The target was DNA distortion polypeptide 3 from Gammaproteobacteria, possibly a single domain of it.

Target sequence (residues cited without a prefix): MKYLVKEFINEKYSKAVNILKDNLKEHYHVFYGVRLSEILFPTSEYGTDAFFKEFELINSVILPLVIFDFIDRKPIMVIGFEEVPGIDSLIDSGMEVVFLDGLSDLLLVEKLMPLFD

Starting antibody Fv (heavy chain H: and light chain L:, each numbered sequentially): VH: EVQLLESGGGVVQPGGSLRLSCAASGFTSGLRNMNWVRQAPGRGLEWVSAITGSGGSTYYADSVKGRFTISRDNSKNTLYLQMNSLRAEDTAVYYCAKKVLSLDPDGKVILAVYWGQGTLVTVSS VL: DIVMTQSPLSLPVTPGEPASISCRSSQSRDPDVELSLVDWYLQKPGQSPQLLIYLVSNRASGVPDRFSGSGSGTDFTLKISRVEAEDVGVYYCMQTLERPRTFGQGTRLEIK

All structures and effects on binding came from computational prediction, and none was confirmed by experiment.

In the first trial, the L:Asp30Tyr/L:Leu37Ile change greatly decreased the binder's predicted affinity. In CDR-L1, L:Asp30 had hydrogen-bonded through its backbone to the target's Glu11, despite their like charges, and L:Leu37 had rested against Ile19. The variant could not be placed reliably on the target, so neither mutation could be blamed individually. The starting design remained the baseline.

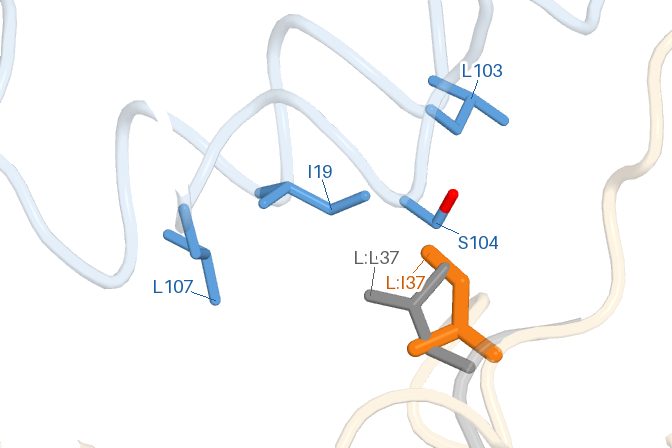
L:Leu37Ile is shown near Ile19, Leu103, Ser104 and Leu107, with the old side chain gray, the new one orange and target residues blue. Dashes in these pictures mark polar contacts in a single prediction; a bond that most other predictions lack is treated as absent in the text.

Trial 2 tested H:Ala112Ser, and modelled affinity roughly matched the baseline. Neither side chain made steady contact with the target from this CDR-H3 position. A hydrogen bond appeared elsewhere, between H:Lys99 and Asn23, without evident benefit, and the mutation was not kept.

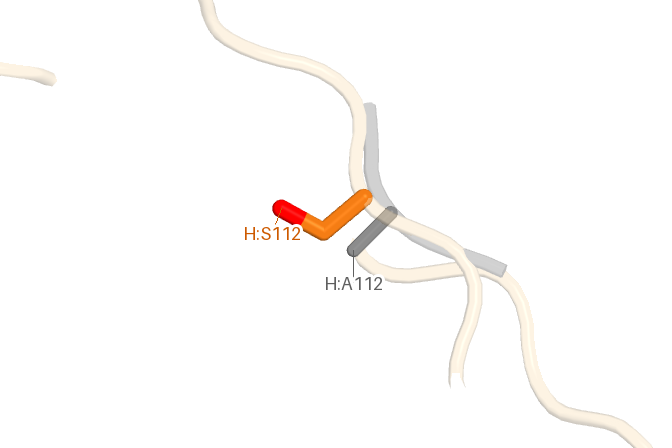
H:Ala112Ser is shown with no target residue close enough to draw.

In trial 3 the binder was changed by H:Arg32Ala/H:Leu103Val, with no net effect on predicted binding. In CDR-H1, alanine gave up the arginine's hydrogen bond to the Asp117 backbone and only grazed that residue. In CDR-H3, valine preserved the leucine's contacts with Glu110 and Met113. Both long side chains seemed dispensable here, although opposing effects could have cancelled. The baseline stood.

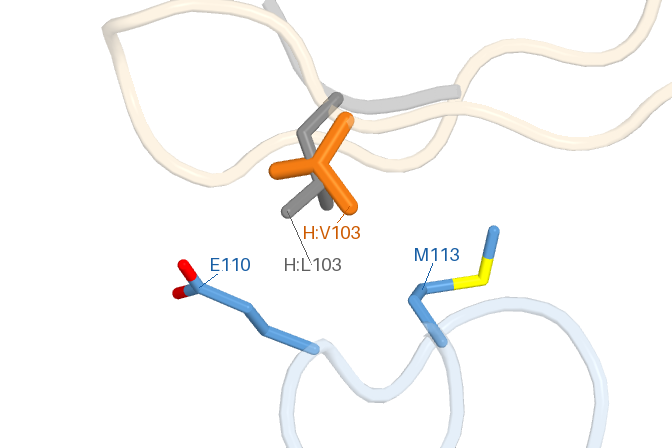
H:Leu103Val is shown beside Glu110 and Met113.

For the H:Asn33Lys/L:Leu35Gly variant in trial 4, binding was expected to be stronger than the baseline's. H:Lys33 retained the asparagine's hydrogen bond to the Asp22 backbone, while adding a salt bridge to Asp22 and a hydrogen bond from its own backbone to Asp117. L:Gly35 brushed Lys15, where the leucine had made no steady contact. CDR-H2 shifted its hold on Glu26 from H:Ser54 to H:Thr52, H:Gly56 and H:Ser57, and the L:Glu98 salt bridge to Lys15 disappeared.

A positive charge beside Asp22 was a plausible source of the gain, but the glycine could also have helped by letting CDR-L1 relax. Both mutations entered the baseline.

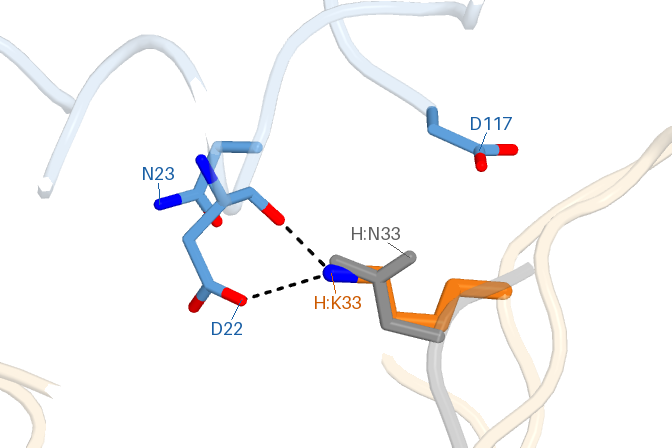
H:Asn33Lys is shown with Asp22, Asn23 and Asp117.

Edited by H:Gly53Asn in trial 5, the binder was predicted to bind less strongly. This CDR-H2 position kept its backbone hydrogen bond to Asp117, yet L:Glu34 and L:Leu37 lost contact with the target's Leu103. The local contacts did not explain the decline, though adding a side chain may have shifted how the whole Fv sat. The glycine was retained.

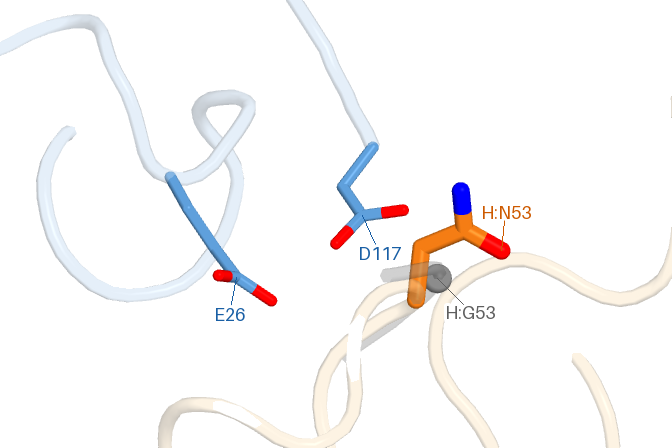
H:Gly53Asn is shown near Glu26 and Asp117.

The L:Glu34Asn change in trial 6 left computed affinity essentially unaltered. The glutamate had lain against Leu103 and hydrogen-bonded to the backbones of Leu103 and Ser104, whereas the shorter asparagine made no lasting contact. L:Val33 and L:Ser36 moved onto that patch, perhaps compensating, while H:Leu101 lost touch with Met113. The baseline was unchanged.

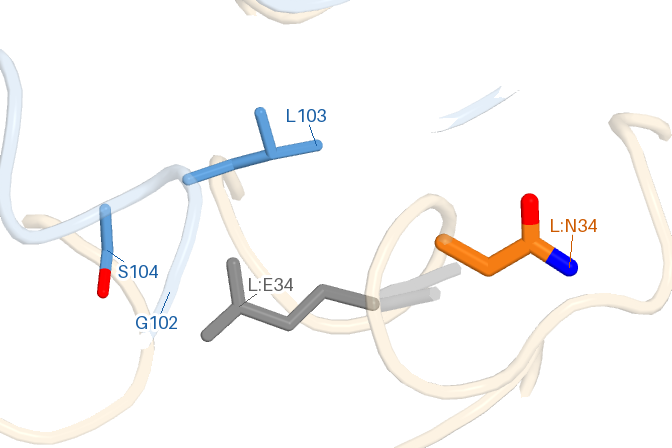
L:Glu34Asn is shown near Gly102, Leu103 and Ser104.

Trial 7 introduced L:Gly35Leu/L:Arg99Lys, and predicted affinity fell relative to the baseline. In CDR-L3, lysine kept the salt bridge to Asp22 but lacked the arginine's close packing there. The restored L:Leu35 found no steady partner, and its neighbours L:Val33 and L:Glu34 released Lys12 and Leu103, respectively. H:Val109 gained contact with Glu110, while H:Arg32 approached the like-charged Lys25. Either a disturbed CDR-L1 or the loss of arginine's broad, flat head could have been responsible. Neither mutation was kept.

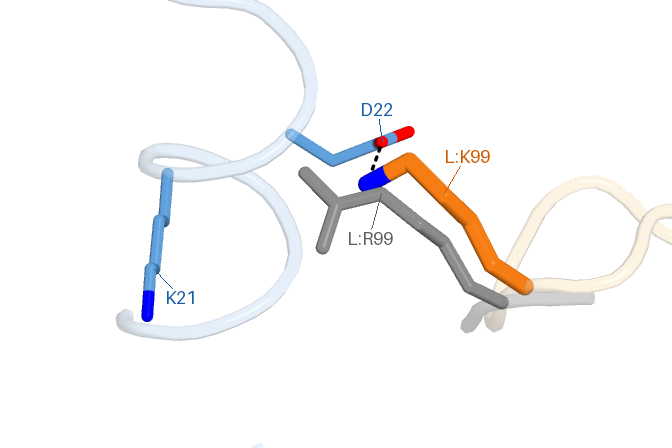
L:Arg99Lys is shown beside Lys21 and Asp22.

In trial 8 the binder received L:Gly35Tyr/L:Leu97Phe, and modelled binding was impaired. L:Tyr35 lost the glycine's faint contact with Lys15. In CDR-L3, L:Leu97 had nestled against Lys15 and Ile19, but phenylalanine only skimmed Ile19. L:Glu34 and L:Leu37 also came away from Leu103. The rigid rings may have fitted poorly against this helical surface, though their effects could not be separated. The baseline held.

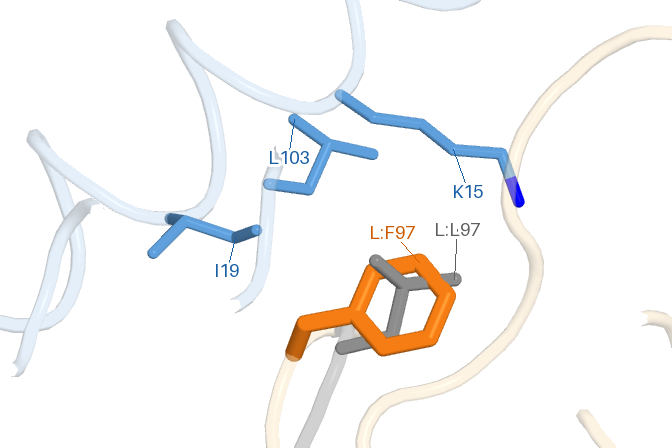
L:Leu97Phe is shown with Lys15, Ile19 and Leu103.

For H:Arg32Trp/L:Leu97Met in trial 9, binding was expected to be weaker than the baseline's. Tryptophan still lay against Asp117 but lost the hydrogen bond that the arginine now made to the Phe116 backbone. Methionine made only glancing contact with Asn18 and Ile19, and CDR-L1 again slipped from Leu103. Alanine had been tolerated at H:32, and both replacements of L:Leu97 had loosened its contacts, so suspicion fell on the methionine, although tryptophan's bulk was not ruled out. The pair was discarded.

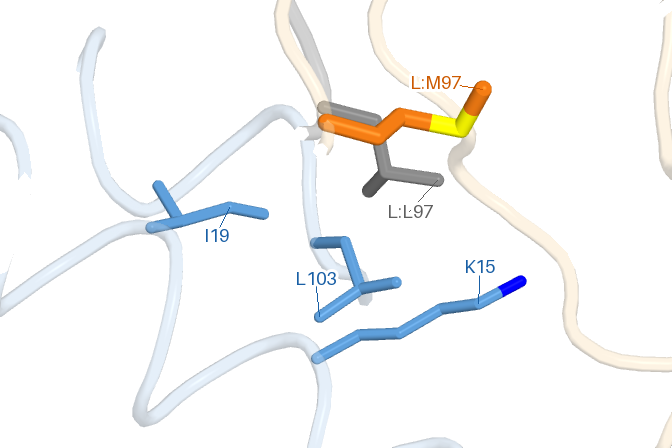
L:Leu97Met is shown with Lys15, Ile19 and Leu103.

With H:Thr52Glu/L:Val33Asn in trial 10, the binder was predicted to bind far less strongly. H:Thr52 had contacted and hydrogen-bonded to Glu26, while L:Val33 had sat against Glu11, Lys12 and Lys15. No dependable binding arrangement emerged for the variant. A carboxylate beside Glu26 could have been repelled, and a polar amide may have suited the aliphatic stems of those helix residues poorly. Both explanations remained conjecture, and the baseline stayed.

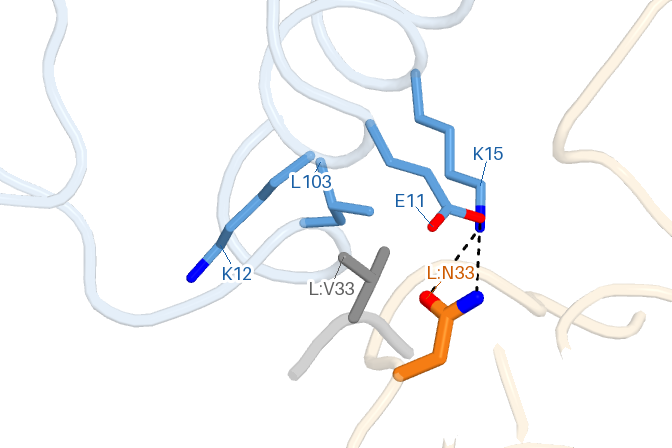
L:Val33Asn is shown near Glu11, Lys12, Lys15 and Leu103.

In trial 11, the H:Thr52Pro/H:Leu111Trp change increased predicted affinity. H:Leu111 had made no steady contact from CDR-H3, but tryptophan reached Leu107, pressing against it and hydrogen-bonding to its backbone. L:Leu37 also gained contact with Leu107, and H:Lys33 with Asp117. Proline surrendered the threonine's hydrogen bond and only lightly touched Glu26 and Asp117. H:Gly56 and L:Glu34 also lost hydrogen bonds, L:Val33 left Lys12, and H:Arg32 neared Lys25.

The indole, offering both a broad hydrophobic face and a hydrogen-bond donor, looked the likelier contributor, but it was never tested alone. Both mutations joined the baseline.

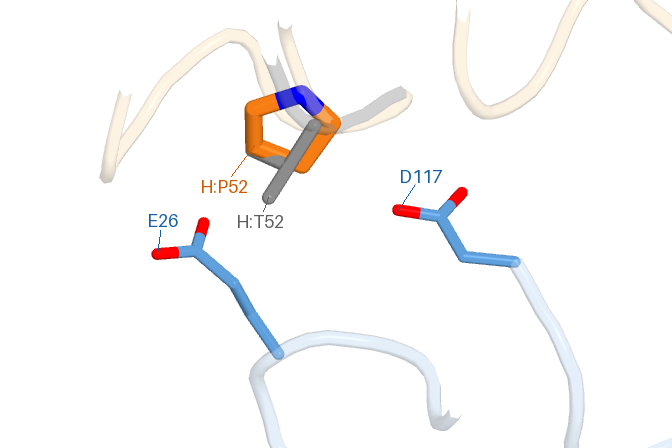
H:Thr52Pro is shown near Glu26 and Asp117.

Trial 12 tested H:Ser102Gly, and computed affinity was about level with the baseline. Serine and glycine alike merely brushed Met113, suggesting that this CDR-H3 hydroxyl contributed little. The mutation was not carried forward.

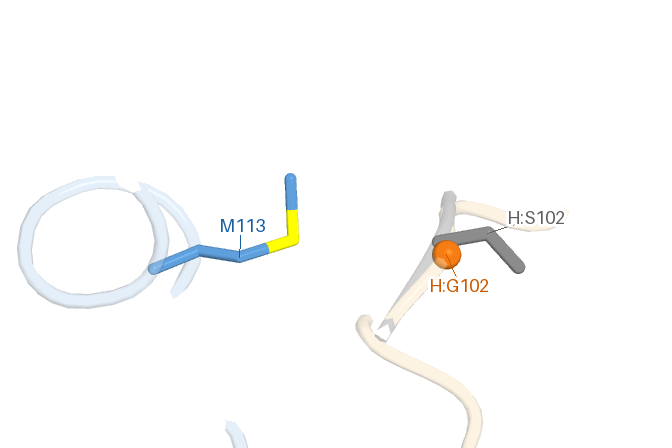
H:Ser102Gly is shown beside Met113.

In trial 13 the binder was changed by H:Leu101Pro, and predicted binding was enhanced. Proline preserved the leucine's contacts with Met113 and Phe116, and the gains came further along CDR-H3. H:Lys108 settled against Leu108, while H:Val109 reached Phe116 and formed a backbone-to-backbone hydrogen bond with Leu108. H:Arg32 moved away from Lys25, although H:Lys33 lost its backbone bond to Asp117. Proline restricts backbone rotation, so it may have held the loop in a shape that fitted the hydrophobic patch. This variant became the baseline.

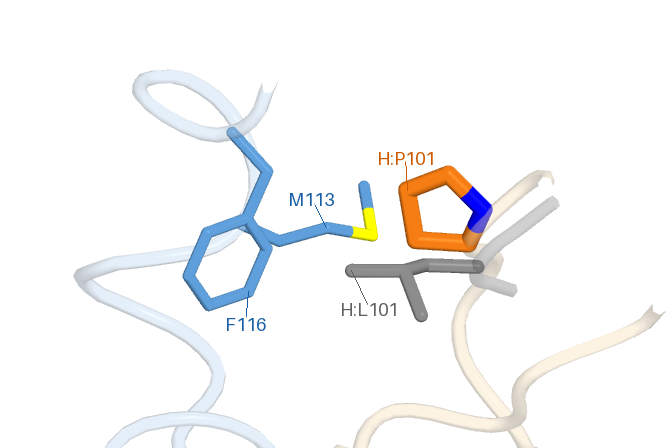
H:Leu101Pro is shown against Met113 and Phe116.

For the H:Gly107Lys variant in trial 14, binding was expected to be on par with the baseline's. Lysine made fuller contact with Glu110 than glycine had, but formed no salt bridge despite the opposite charges. The added CDR-H3 contact apparently offered little, and the glycine stayed.

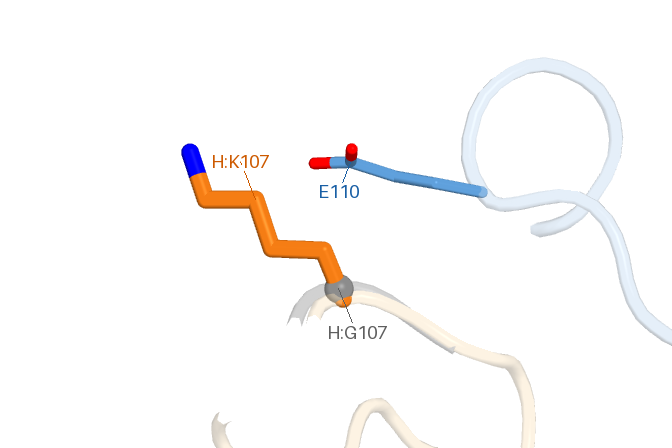
H:Gly107Lys is shown beside Glu110.

Edited by H:Gly56Arg in trial 15, the binder was predicted to bind about as strongly as before. Arginine turned a marginal CDR-H2 contact with Glu26 into a salt bridge, but H:Val109 lost Phe116 and L:Leu37 lost Leu103. The ion pair may have been offset by those hydrophobic losses, or worth little if exposed to water. It was not adopted.

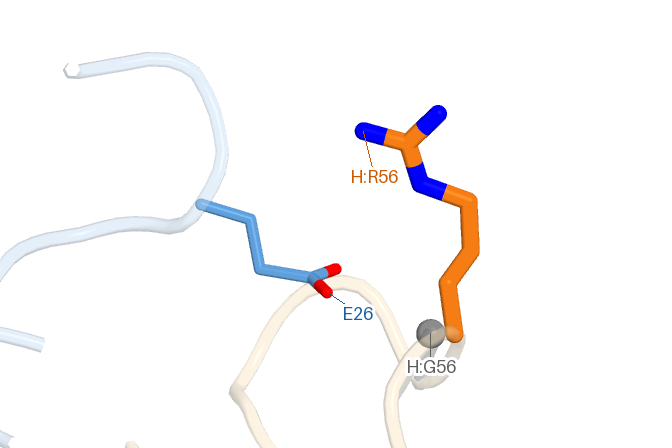
H:Gly56Arg is shown beside Glu26.

The best design was therefore the baseline from trial 13, carrying H:Asn33Lys/H:Thr52Pro/H:Leu101Pro/H:Leu111Trp/L:Leu35Gly. It had a confidently modelled interface and was predicted to bind far more strongly than the starting design.

Final sequence: VH: EVQLLESGGGVVQPGGSLRLSCAASGFTSGLRKMNWVRQAPGRGLEWVSAIPGSGGSTYYADSVKGRFTISRDNSKNTLYLQMNSLRAEDTAVYYCAKKVPSLDPDGKVIWAVYWGQGTLVTVSS VL: DIVMTQSPLSLPVTPGEPASISCRSSQSRDPDVEGSLVDWYLQKPGQSPQLLIYLVSNRASGVPDRFSGSGSGTDFTLKISRVEAEDVGVYYCMQTLERPRTFGQGTRLEIK

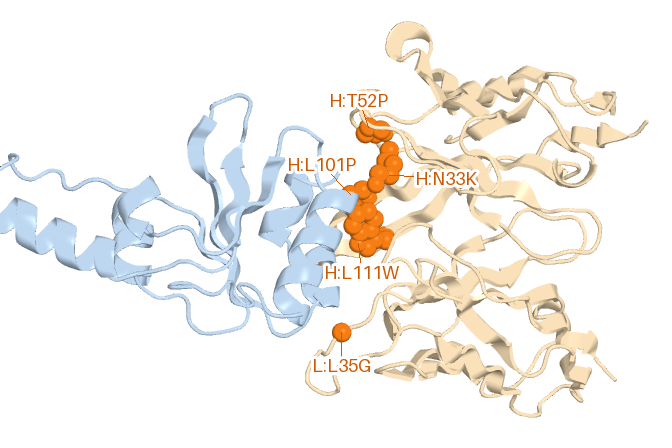
The whole final complex is shown with the target pale blue, the binder pale orange and side chains that differ from the start as orange spheres.

Overall, the predictions favored hydrophobic coverage of the target's Leu107, Leu108, Met113 and Phe116. CDR-H3 supplied this through a rigid proline at H:101, aliphatic residues at H:103 and H:109, and tryptophan at H:111, supported by L:Tyr54 and L:Leu55. They also favored positive charge around Asp22, from H:Lys33, L:Arg99 and L:Arg101. Along the helix from Glu11 to Ile19, the preferred designs kept the branched aliphatic side chains of L:Val33, L:Leu37 and L:Leu97, while Glu26 was met by the uncharged H:Pro52, H:Ser54 and H:Ser57.

The predictions argued against asparagine at H:53 and, less certainly because the mutations came in pairs, against bulk at L:35, replacement of L:Leu97 and lysine at L:99. Extra positive charge near Glu26 or Glu110 brought no modelled benefit. The combinations most strongly disfavored were L:Asp30Tyr/L:Leu37Ile and H:Thr52Glu/L:Val33Asn, both of which altered CDR-L1 residues lying against the target's Glu11 to Ile19 helix.